# An antibody Fv against the sex-regulated protein janus-B

A surface made of glycines, tyrosines and basic residues poses an awkward chemical problem. Glycine offers only backbone, tyrosine combines a greasy ring with a polar tip, and lysine and arginine need water or a partner for their charge. The site on the sex-regulated protein janus-B was such a surface, and the binder was an antibody Fv.

Target: MASLSTIKDVDIDPSGVFKYILIEATDKATRESKMIVRGYGKCPYHADILDSVKEKETKDSKFKCVGGGRINHDNDNKKILVYGYSVGYGKADHQITVDILKKDYPEYKIEFSDEGY

Starting design: VH: EVQLQESGPSLVKPSQTLSLTCSVTGDSVDSELWSWIRKFPGNKLEYMGYINNVGNTEYHPSLKSRISITRDTSKNQHYLQLSSVTTEDTATYYCANNLFEYWGEGTLVTVSA VL: DIVLTQSPATLSVTPGDSVSLSCRASQSVDRDVHWYQQKSHESPRLLIKYASKLASGIPSRFSGSGSGTDFTLSINSVETEDFGMYFCQQVYNLPLTFGGGTKLEIK

Modelled complex:
């Protein structure tokens, strides 16, 4: 059966501004977990993103949203900004999201903003 | 159907801590994000903060030195504490769910010497 | 903080009139605006979510529009139960903020 290693750490739209969530993925058998990033412009709500992940990912893991926000993916300039929050799930720890994104986008300038604080 | 109900004292003295309870029925308190909002005299609404499904909180910057939002999943309740109150904290206090579809009835708290 | 300015402060109408209420944000909030009705001695009631989506159980005479900084709540053919306060709220960024409200009252 699938392990956590078969679940991508990052799956986000290739460009644009879209909602994102930070997810704790937990292997049901081993109880090991990792944080993963998902974000899609076609999802009008943060909950839609979680539903999509639960539908298409392995049933050998459980997925818990631990916060959300927005990503501005400026592919042309190799920049990503992580910011905002989710009405339904609250603000993600955007530093965790940035650290995960840096592994998949090593050439990018990746930052977060906690505007409003 | 989700129902919310605020409870707590209606009169609090200055410098004391205001403590309110929101009782939730029809949903689990650890499955959603829960908010506190207050309405001042003169119809001004202020979003105070939330506790989310994993227990993380975010507070209005003007309140964060004095506010605490907590929960008790076994009682299906969440709580607001606001310390060092003044007469300017006199307001009707509401709890609400994550999408603001369900609001409690509100409870008026008067801060008066 | 994102400031929401509602206008007019008070709107006096006769039942059957159609009205529009304005909410202007101090910066772009995309479509992340909700509208509420609050009658005397009642809790806020969600009418419109995300600028234009009618909330569950809300009559179709209510509608919303706008994006960016300018938002409108419209009531087609006001009914006697519609009189009360109307608030907009931005849910784009923390801290969440409300407008100052518009009072809809009988002429």
């Amino acid at each position: 059966m699938a392990s956590l290693s078969t679940i991508k750490d990052v799956d986000i739209d290739p460009s644009g501004v879209f909602k994102y969530i930070l997810i704790e993925a937990t292997d049901k058998a081993t109880r090991e977990s990792k944080m993963i990033v998902r974000g899609y412009g076609k999802c009008p709500y943060h909950a839609d993103i979680l539903d999509s992940v639960k539908e298409k990912e392995t049933k050998d893991s459980k997925f818990k949203c631990v916060g959300g926000g927005r990503i501005n993916h400026d592919n042309d300039n190799k920049k990503i900004l992580v910011y905002g929050y989710s009405v339904g799930y609250g603000k993600a720890d955007h530093q965790i999201t940035v650290d995960i994104l840096k592994k998949d986008y090593p050439e990018y300038k990746i930052e977060f903003s906690d505007e409003g604080y | 159907e989700v129902q919310l109900q605020e409870s707590g004292p209606s009169l609090v003295k200055p410098s004391q801590t205001l403590s309110l309870t929101c009782s939730v029925t029809g949903d689990s308190v650890d499955s959603e994000l829960w908010s506190w909002i207050r309405k001042f005299p003169g119809n001004k609404l202020e979003y105070m903060g939330y506790i989310n499904n994993v227990g993380n909180t975010e507070y209005h910057p003007s309140l964060k030195s004095r506010i605490s939002i907590t929960r008790d999943t076994s009682k299906n309740q969440h709580y607001l504490q606001l310390s060092s109150v003044t007469t300017e904290d006199t307001a009707t206090y509401y709890c609400a769910n994550n999408l603001f579809e369900y609001w409690g009835e509100g409870t008026l708290v008067t801060v008066s010497a | 903080d994102i400031v929401l300015t509602q206008s007019p402060a008070t709107l006096s109408v006769t039942p059957g009139d159609s009205v529009s209420l304005s909410c202007r944000a101090s910066q772009s909030v995309d479509r992340d605006v909700h509208w509420y009705q609050q009658k005397s001695h009642e809790s806020p009631r969600l009418l419109i979510k995300y600028a234009s989506k009618l909330a569950s159980g809300i009559p179709s005479r209510f509608s919303g529009s706008g994006s960016g900084t300018d938002f409108t709540l419209s009531i087609n053919s006001v009914e006697t139960e519609d009189f009360g306060m109307y608030f907009c709220q931005q849910v784009y960024n923390l801290p969440l903020t409300f407008g100052g409200g518009t009072k809809l009252e009988i002429k």

All structures and effects here were computed: a model's assessment of each predicted interface, not an assay, decided the outcome. HC and LC mark the binder's heavy and light chains, each numbered sequentially. Each trial made a substitution in the baseline, the best design up to that point.

At the start, the HC faced the target loop from Gly88 to Lys91, while the LC met target Tyr45, Arg70, Tyr85 and Val87.

## The loop from Tyr85 to Lys91

Trial 1 modified the binder through HC p.Leu33Val, and its predicted affinity fell sharply. HC Leu33, in CDR-H1, had packed against target Tyr89. Valine is shorter and branches nearer the backbone, so it may have been unable to reach the ring. The variant could not be placed reliably on the target, which left that explanation tentative.

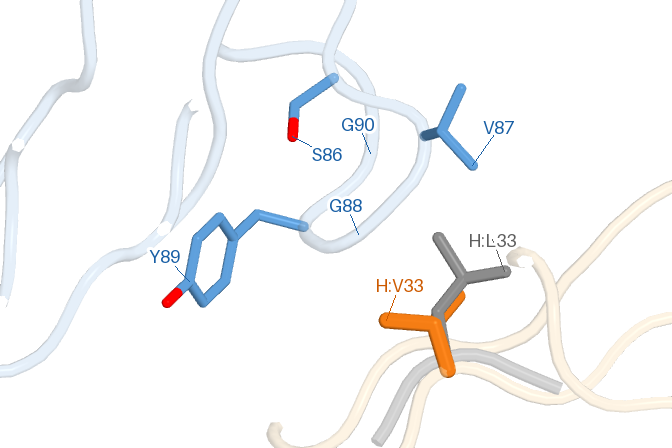
HC p.Leu33Val, laid onto the earlier design's pose near target Gly88 and Tyr89, with the old side chain gray, the new one orange and target residues blue. In every panel, a dashed line is a polar contact in that particular model; the text goes by what most predictions agree on, which may be fewer bonds.

Once LC p.Leu94Phe was in the sequence, in trial 2, predicted affinity was essentially unchanged. This CDR-L3 leucine had rested on target Tyr85, which phenylalanine only grazed, while neighbouring LC Asn93 gained contact with target Tyr117. Bringing one aromatic ring near another did not guarantee good packing, and leucine stayed.

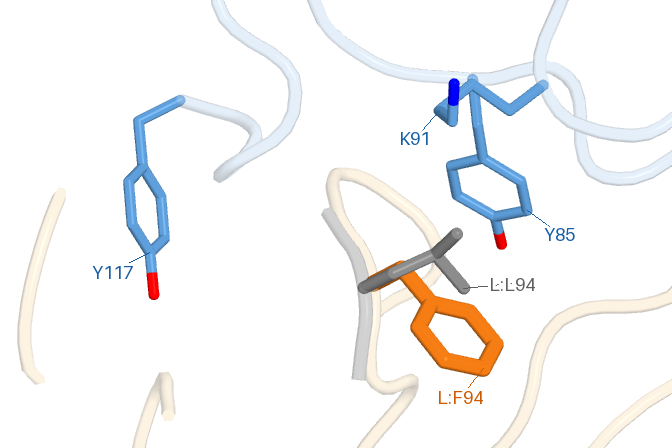
LC p.Leu94Phe with target Tyr85, Lys91 and Tyr117.

With HC p.Tyr50His in place, trial 3 gave far weaker modelled binding than the baseline. HC Tyr50, in CDR-H2, had covered target Gly90 and hydrogen-bonded to the backbone of target Lys91. Histidine can form hydrogen bonds too, but its smaller ring probably could not span the same distance. No dependable binding pose emerged.

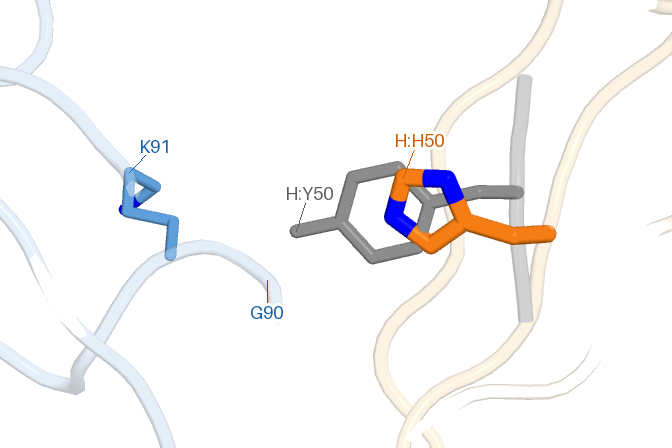
HC p.Tyr50His with target Gly90 and Lys91.

## Around target Gly88

In trial 4 the binder received HC p.Leu33Ser, and its computed affinity held steady. Leucine's packing on target Tyr89 gave way to a hydrogen bond from serine to the backbone of target Gly88, and HC Leu99 also settled against that glycine. Shortness alone therefore could not explain the valine result. Serine apparently made up for the lost packing with a bond that valine's side chain could not form. The baseline kept leucine.

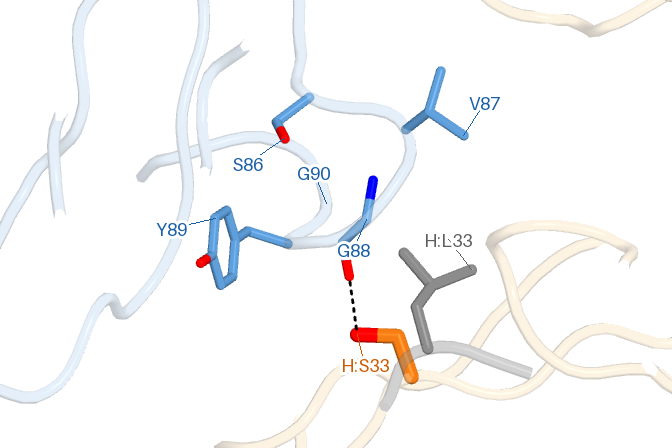
HC p.Leu33Ser with target Gly88 and Tyr89.

Once trial 5 had introduced HC p.Asn98Ala, predicted affinity was higher. Both residues at this CDR-H3 position packed on target Gly88. Asparagine had shown no hydrogen bond to the target, so a methyl group may have kept the contact without the cost of pulling an amide out of water. Although LC Lys53 lost its packing on target Tyr45, the substitution entered the baseline.

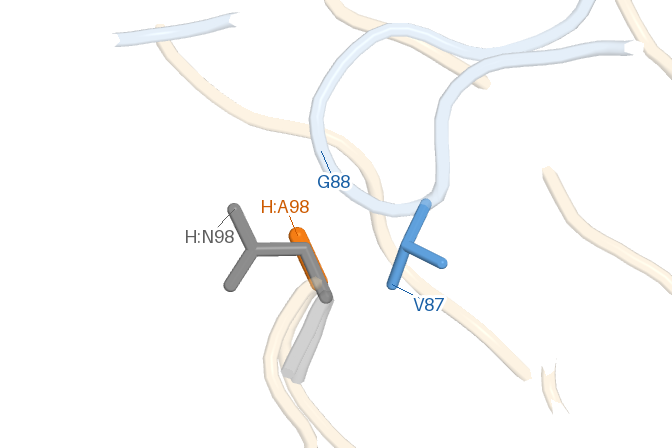
HC p.Asn98Ala with target Val87 and Gly88.

## CDR-H2 and the target backbone

With HC p.Asn53Tyr in place, in trial 6, predicted binding was weaker than for the baseline. HC Asn53 had hydrogen-bonded to the backbone of target Cys65. Tyrosine kept such a bond and added packing on target Cys65 and Tyr89, but HC Leu33 lost the contact it had by then with target Gly88. The bulky ring may have gained its own contacts at the expense of the surrounding fit.

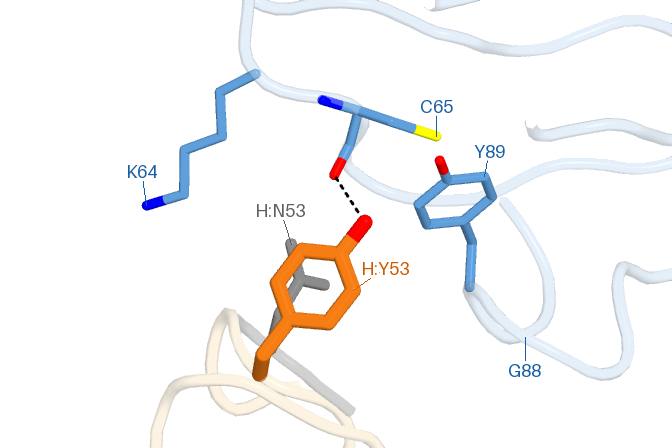
HC p.Asn53Tyr with target Cys65, Gly88 and Tyr89.

Trial 7 altered the binder through HC p.Tyr50Phe, and modelled affinity dropped steeply. The model found no trustworthy pose to compare with tyrosine's hold on target Gly90 and Lys91. Phenylalanine lacks only the hydroxyl, which made this a clean test. Together with histidine, it suggested that the position needed a hydrogen-bonding group at tyrosine's full reach.

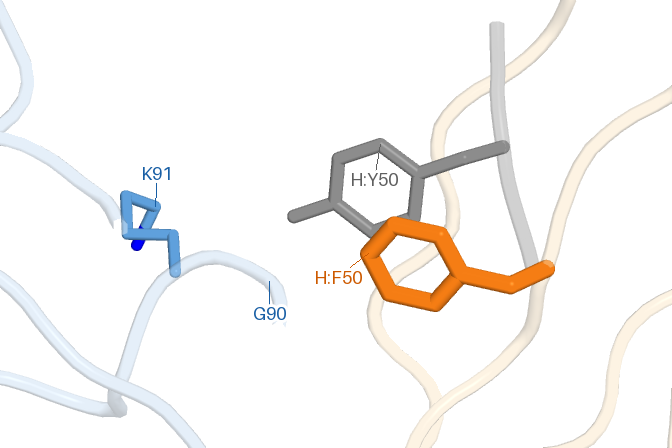
HC p.Tyr50Phe with target Gly90 and Lys91.

Once HC p.Asn52Ser was present, in trial 8, expected affinity stayed about the same. Asparagine had hydrogen-bonded to the backbone of target Tyr89, a residue that the shorter serine scarcely reached. Elsewhere, LC Asn93 gained a bond to the backbone of target Gly116. The original bond seemed dispensable, or at least replaceable, though asparagine was retained.

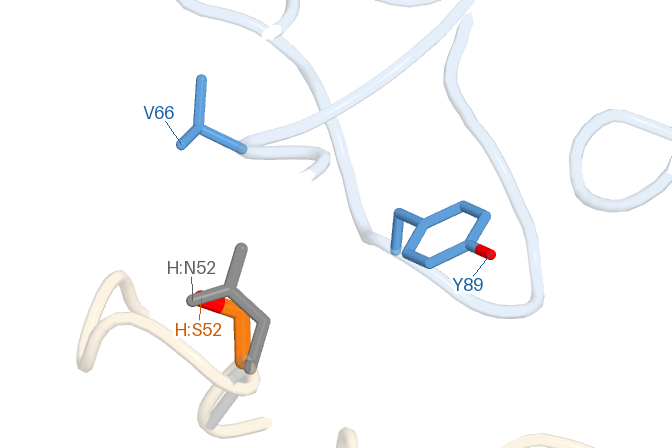
HC p.Asn52Ser with target Val66 and Tyr89.

With HC p.Asn53Gln in place, trial 9 showed stronger predicted binding than the baseline. The amide, now a methylene longer, exchanged the backbone of target Cys65 for that of target Gly88, and the side chain packed on target Tyr89. LC Lys53 also regained target Tyr45. Glutamine plausibly supplied reach without tyrosine's rigid bulk, and it was carried forward alongside HC Ala98.

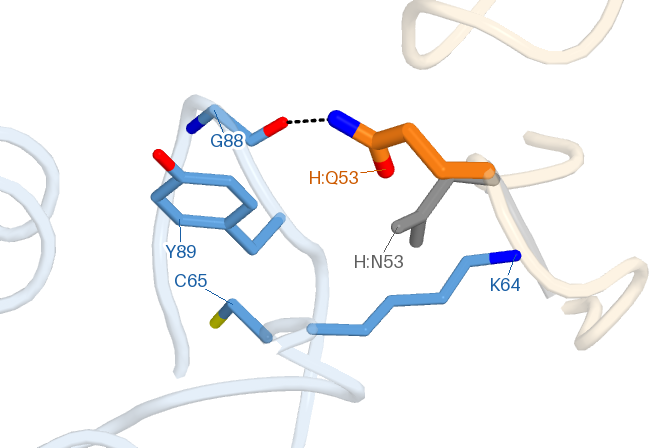
HC p.Asn53Gln with target Cys65, Gly88 and Tyr89.

In trial 10 the binder was changed through HC p.Asn52Leu, and computed affinity fell heavily. Leucine lost the backbone bond and only brushed target Tyr89 and Gly90. HC Leu33 came away from target Gly88 and Tyr89, and HC Gln53 lost its bond to Gly88, although HC Tyr50 gained packing on target Tyr85. Since serine had been tolerated, the likelier problem was a bulky nonpolar group disturbing its neighbours beside polar backbone.

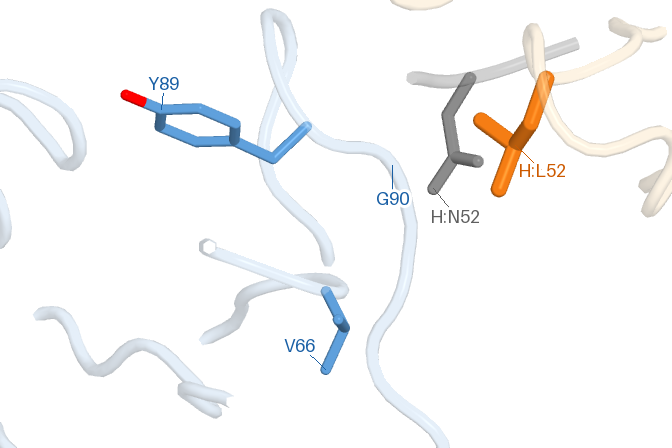
HC p.Asn52Leu with target Val66, Tyr89 and Gly90.

## The flanks near target Arg70 and Lys64

Once trial 11 had put LC p.Tyr92Phe into CDR-L3, predicted affinity was little different. Tyrosine had packed on target Arg70 and Tyr117, whereas phenylalanine kept only Tyr117. Unlike the hydroxyl of HC Tyr50, this one had made no hydrogen bond to the target, which may be why it could be spared. The baseline remained as it was.

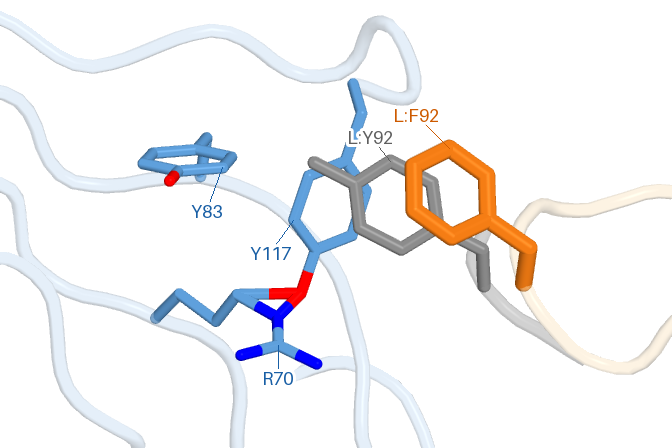
LC p.Tyr92Phe with target Arg70, Tyr83 and Tyr117.

With HC p.Gln53Asp in place, in trial 12, modelled binding was much weaker than for the baseline. Aspartate gave up both the bond to target Gly88 and the packing on Tyr89, making only glancing contact with target Lys64 and Cys65. No salt bridge formed with that lysine. The carboxylate was probably too short and, unlike an amide, could not donate a hydrogen bond to a backbone carbonyl.

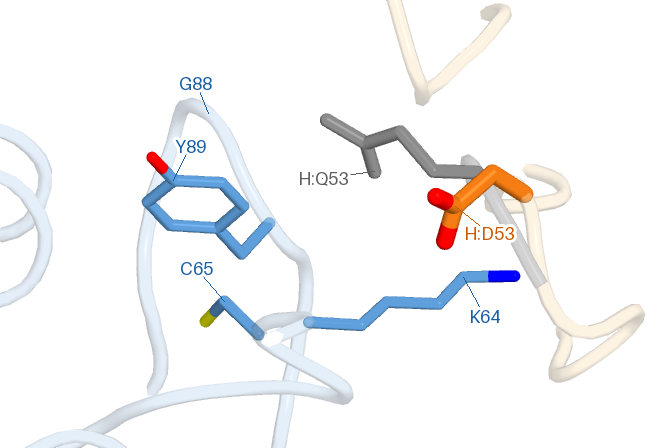
HC p.Gln53Asp with target Lys64, Cys65, Gly88 and Tyr89.

## CDR-L3 against target Tyr85 and Val87

Trial 13 modified the binder through LC p.Val91Lys, and predicted affinity fell. Like valine, lysine packed on target Val87 and bonded through its own backbone to target Tyr85. HC Asn52 gained a bond to the backbone of target Val66, but HC Ala98 lost target Gly88 and LC Lys53 lost target Tyr45. A long, charged side chain may have been hard to accommodate beside a nonpolar partner.

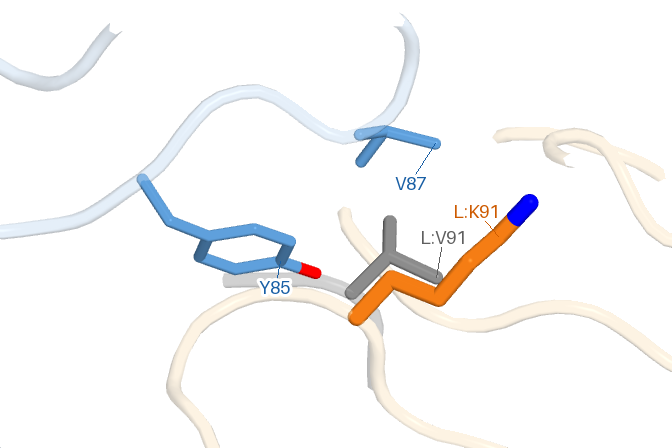
LC p.Val91Lys with target Tyr85 and Val87.

Once LC p.Val91Glu was in the sequence, in trial 14, computed affinity was lower. The contacts with target Tyr85 and Val87 persisted, so they did not account for the decline. That both charges fared poorly suggested a cost for shielding either from water near Val87, and valine stayed.

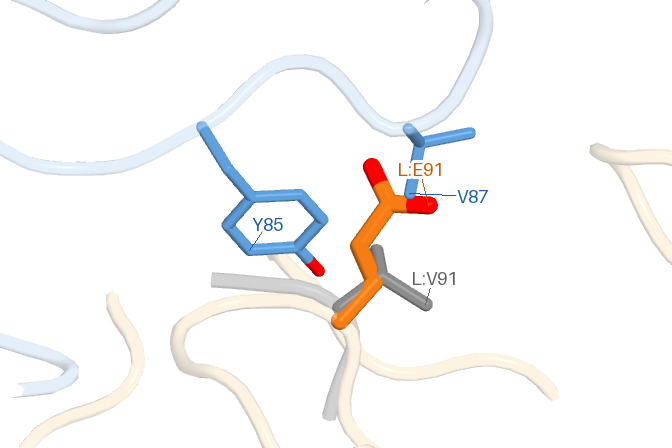
LC p.Val91Glu with target Tyr85 and Val87.

With LC p.Leu96Pro in place, trial 15 gave stronger predicted binding than the baseline. Leucine had packed on target Tyr85. Proline hardly touched it, but LC Leu94 gained packing on target Lys91. Proline restricts the backbone and may have held CDR-L3 in a favourable shape, though the contacts alone did not establish this. The substitution was kept.

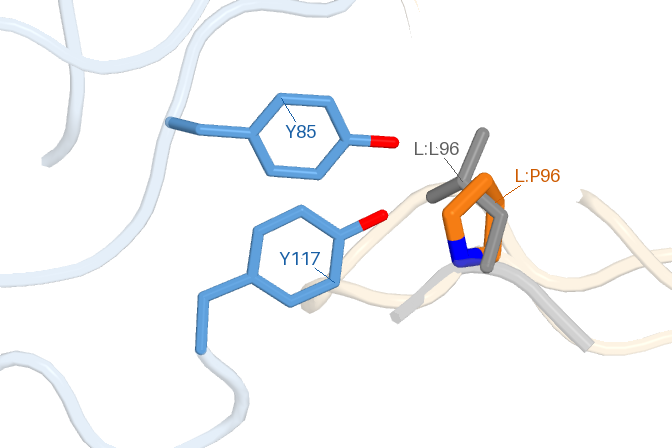
LC p.Leu96Pro with target Tyr85 and Tyr117.

## The interface as a whole

The best design combined HC p.Asn98Ala, HC p.Asn53Gln and LC p.Leu96Pro. It had a confidently modelled interface and was predicted to bind far better than the starting design.

Final design: VH: EVQLQESGPSLVKPSQTLSLTCSVTGDSVDSELWSWIRKFPGNKLEYMGYINQVGNTEYHPSLKSRISITRDTSKNQHYLQLSSVTTEDTATYYCANALFEYWGEGTLVTVSA VL: DIVLTQSPATLSVTPGDSVSLSCRASQSVDRDVHWYQQKSHESPRLLIKYASKLASGIPSRFSGSGSGTDFTLSINSVETEDFGMYFCQQVYNLPPTFGGGTKLEIK

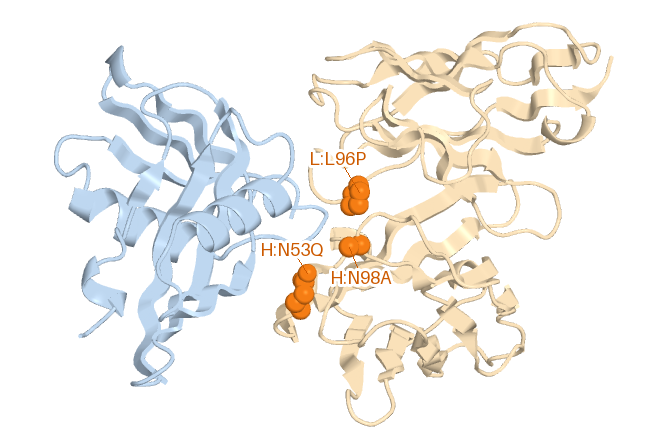
The whole final complex, with the target pale blue, the binder pale orange and the side chains that differ from the start as orange spheres.

The predictions favoured a close fit to the target loop from Tyr85 to Lys91, especially its exposed backbone. On the HC, that meant Tyr50 with its hydroxyl, a long neutral amide at 53, a small polar residue at 52, alanine at 98, and either leucine's packing or serine's hydrogen bond at 33.

On the LC, they favoured compact, nonpolar Val91 against target Val87 and proline at 96, with latitude for phenylalanine at 92 or 94. LC Asp30 and Asp32 formed salt bridges with target Arg70, and LC Tyr50 packed on target Tyr45, but none of these positions was varied.

The predictions argued against histidine or phenylalanine at HC 50, valine at HC 33, leucine at HC 52, tyrosine or aspartate at HC 53, and either charge at LC 91.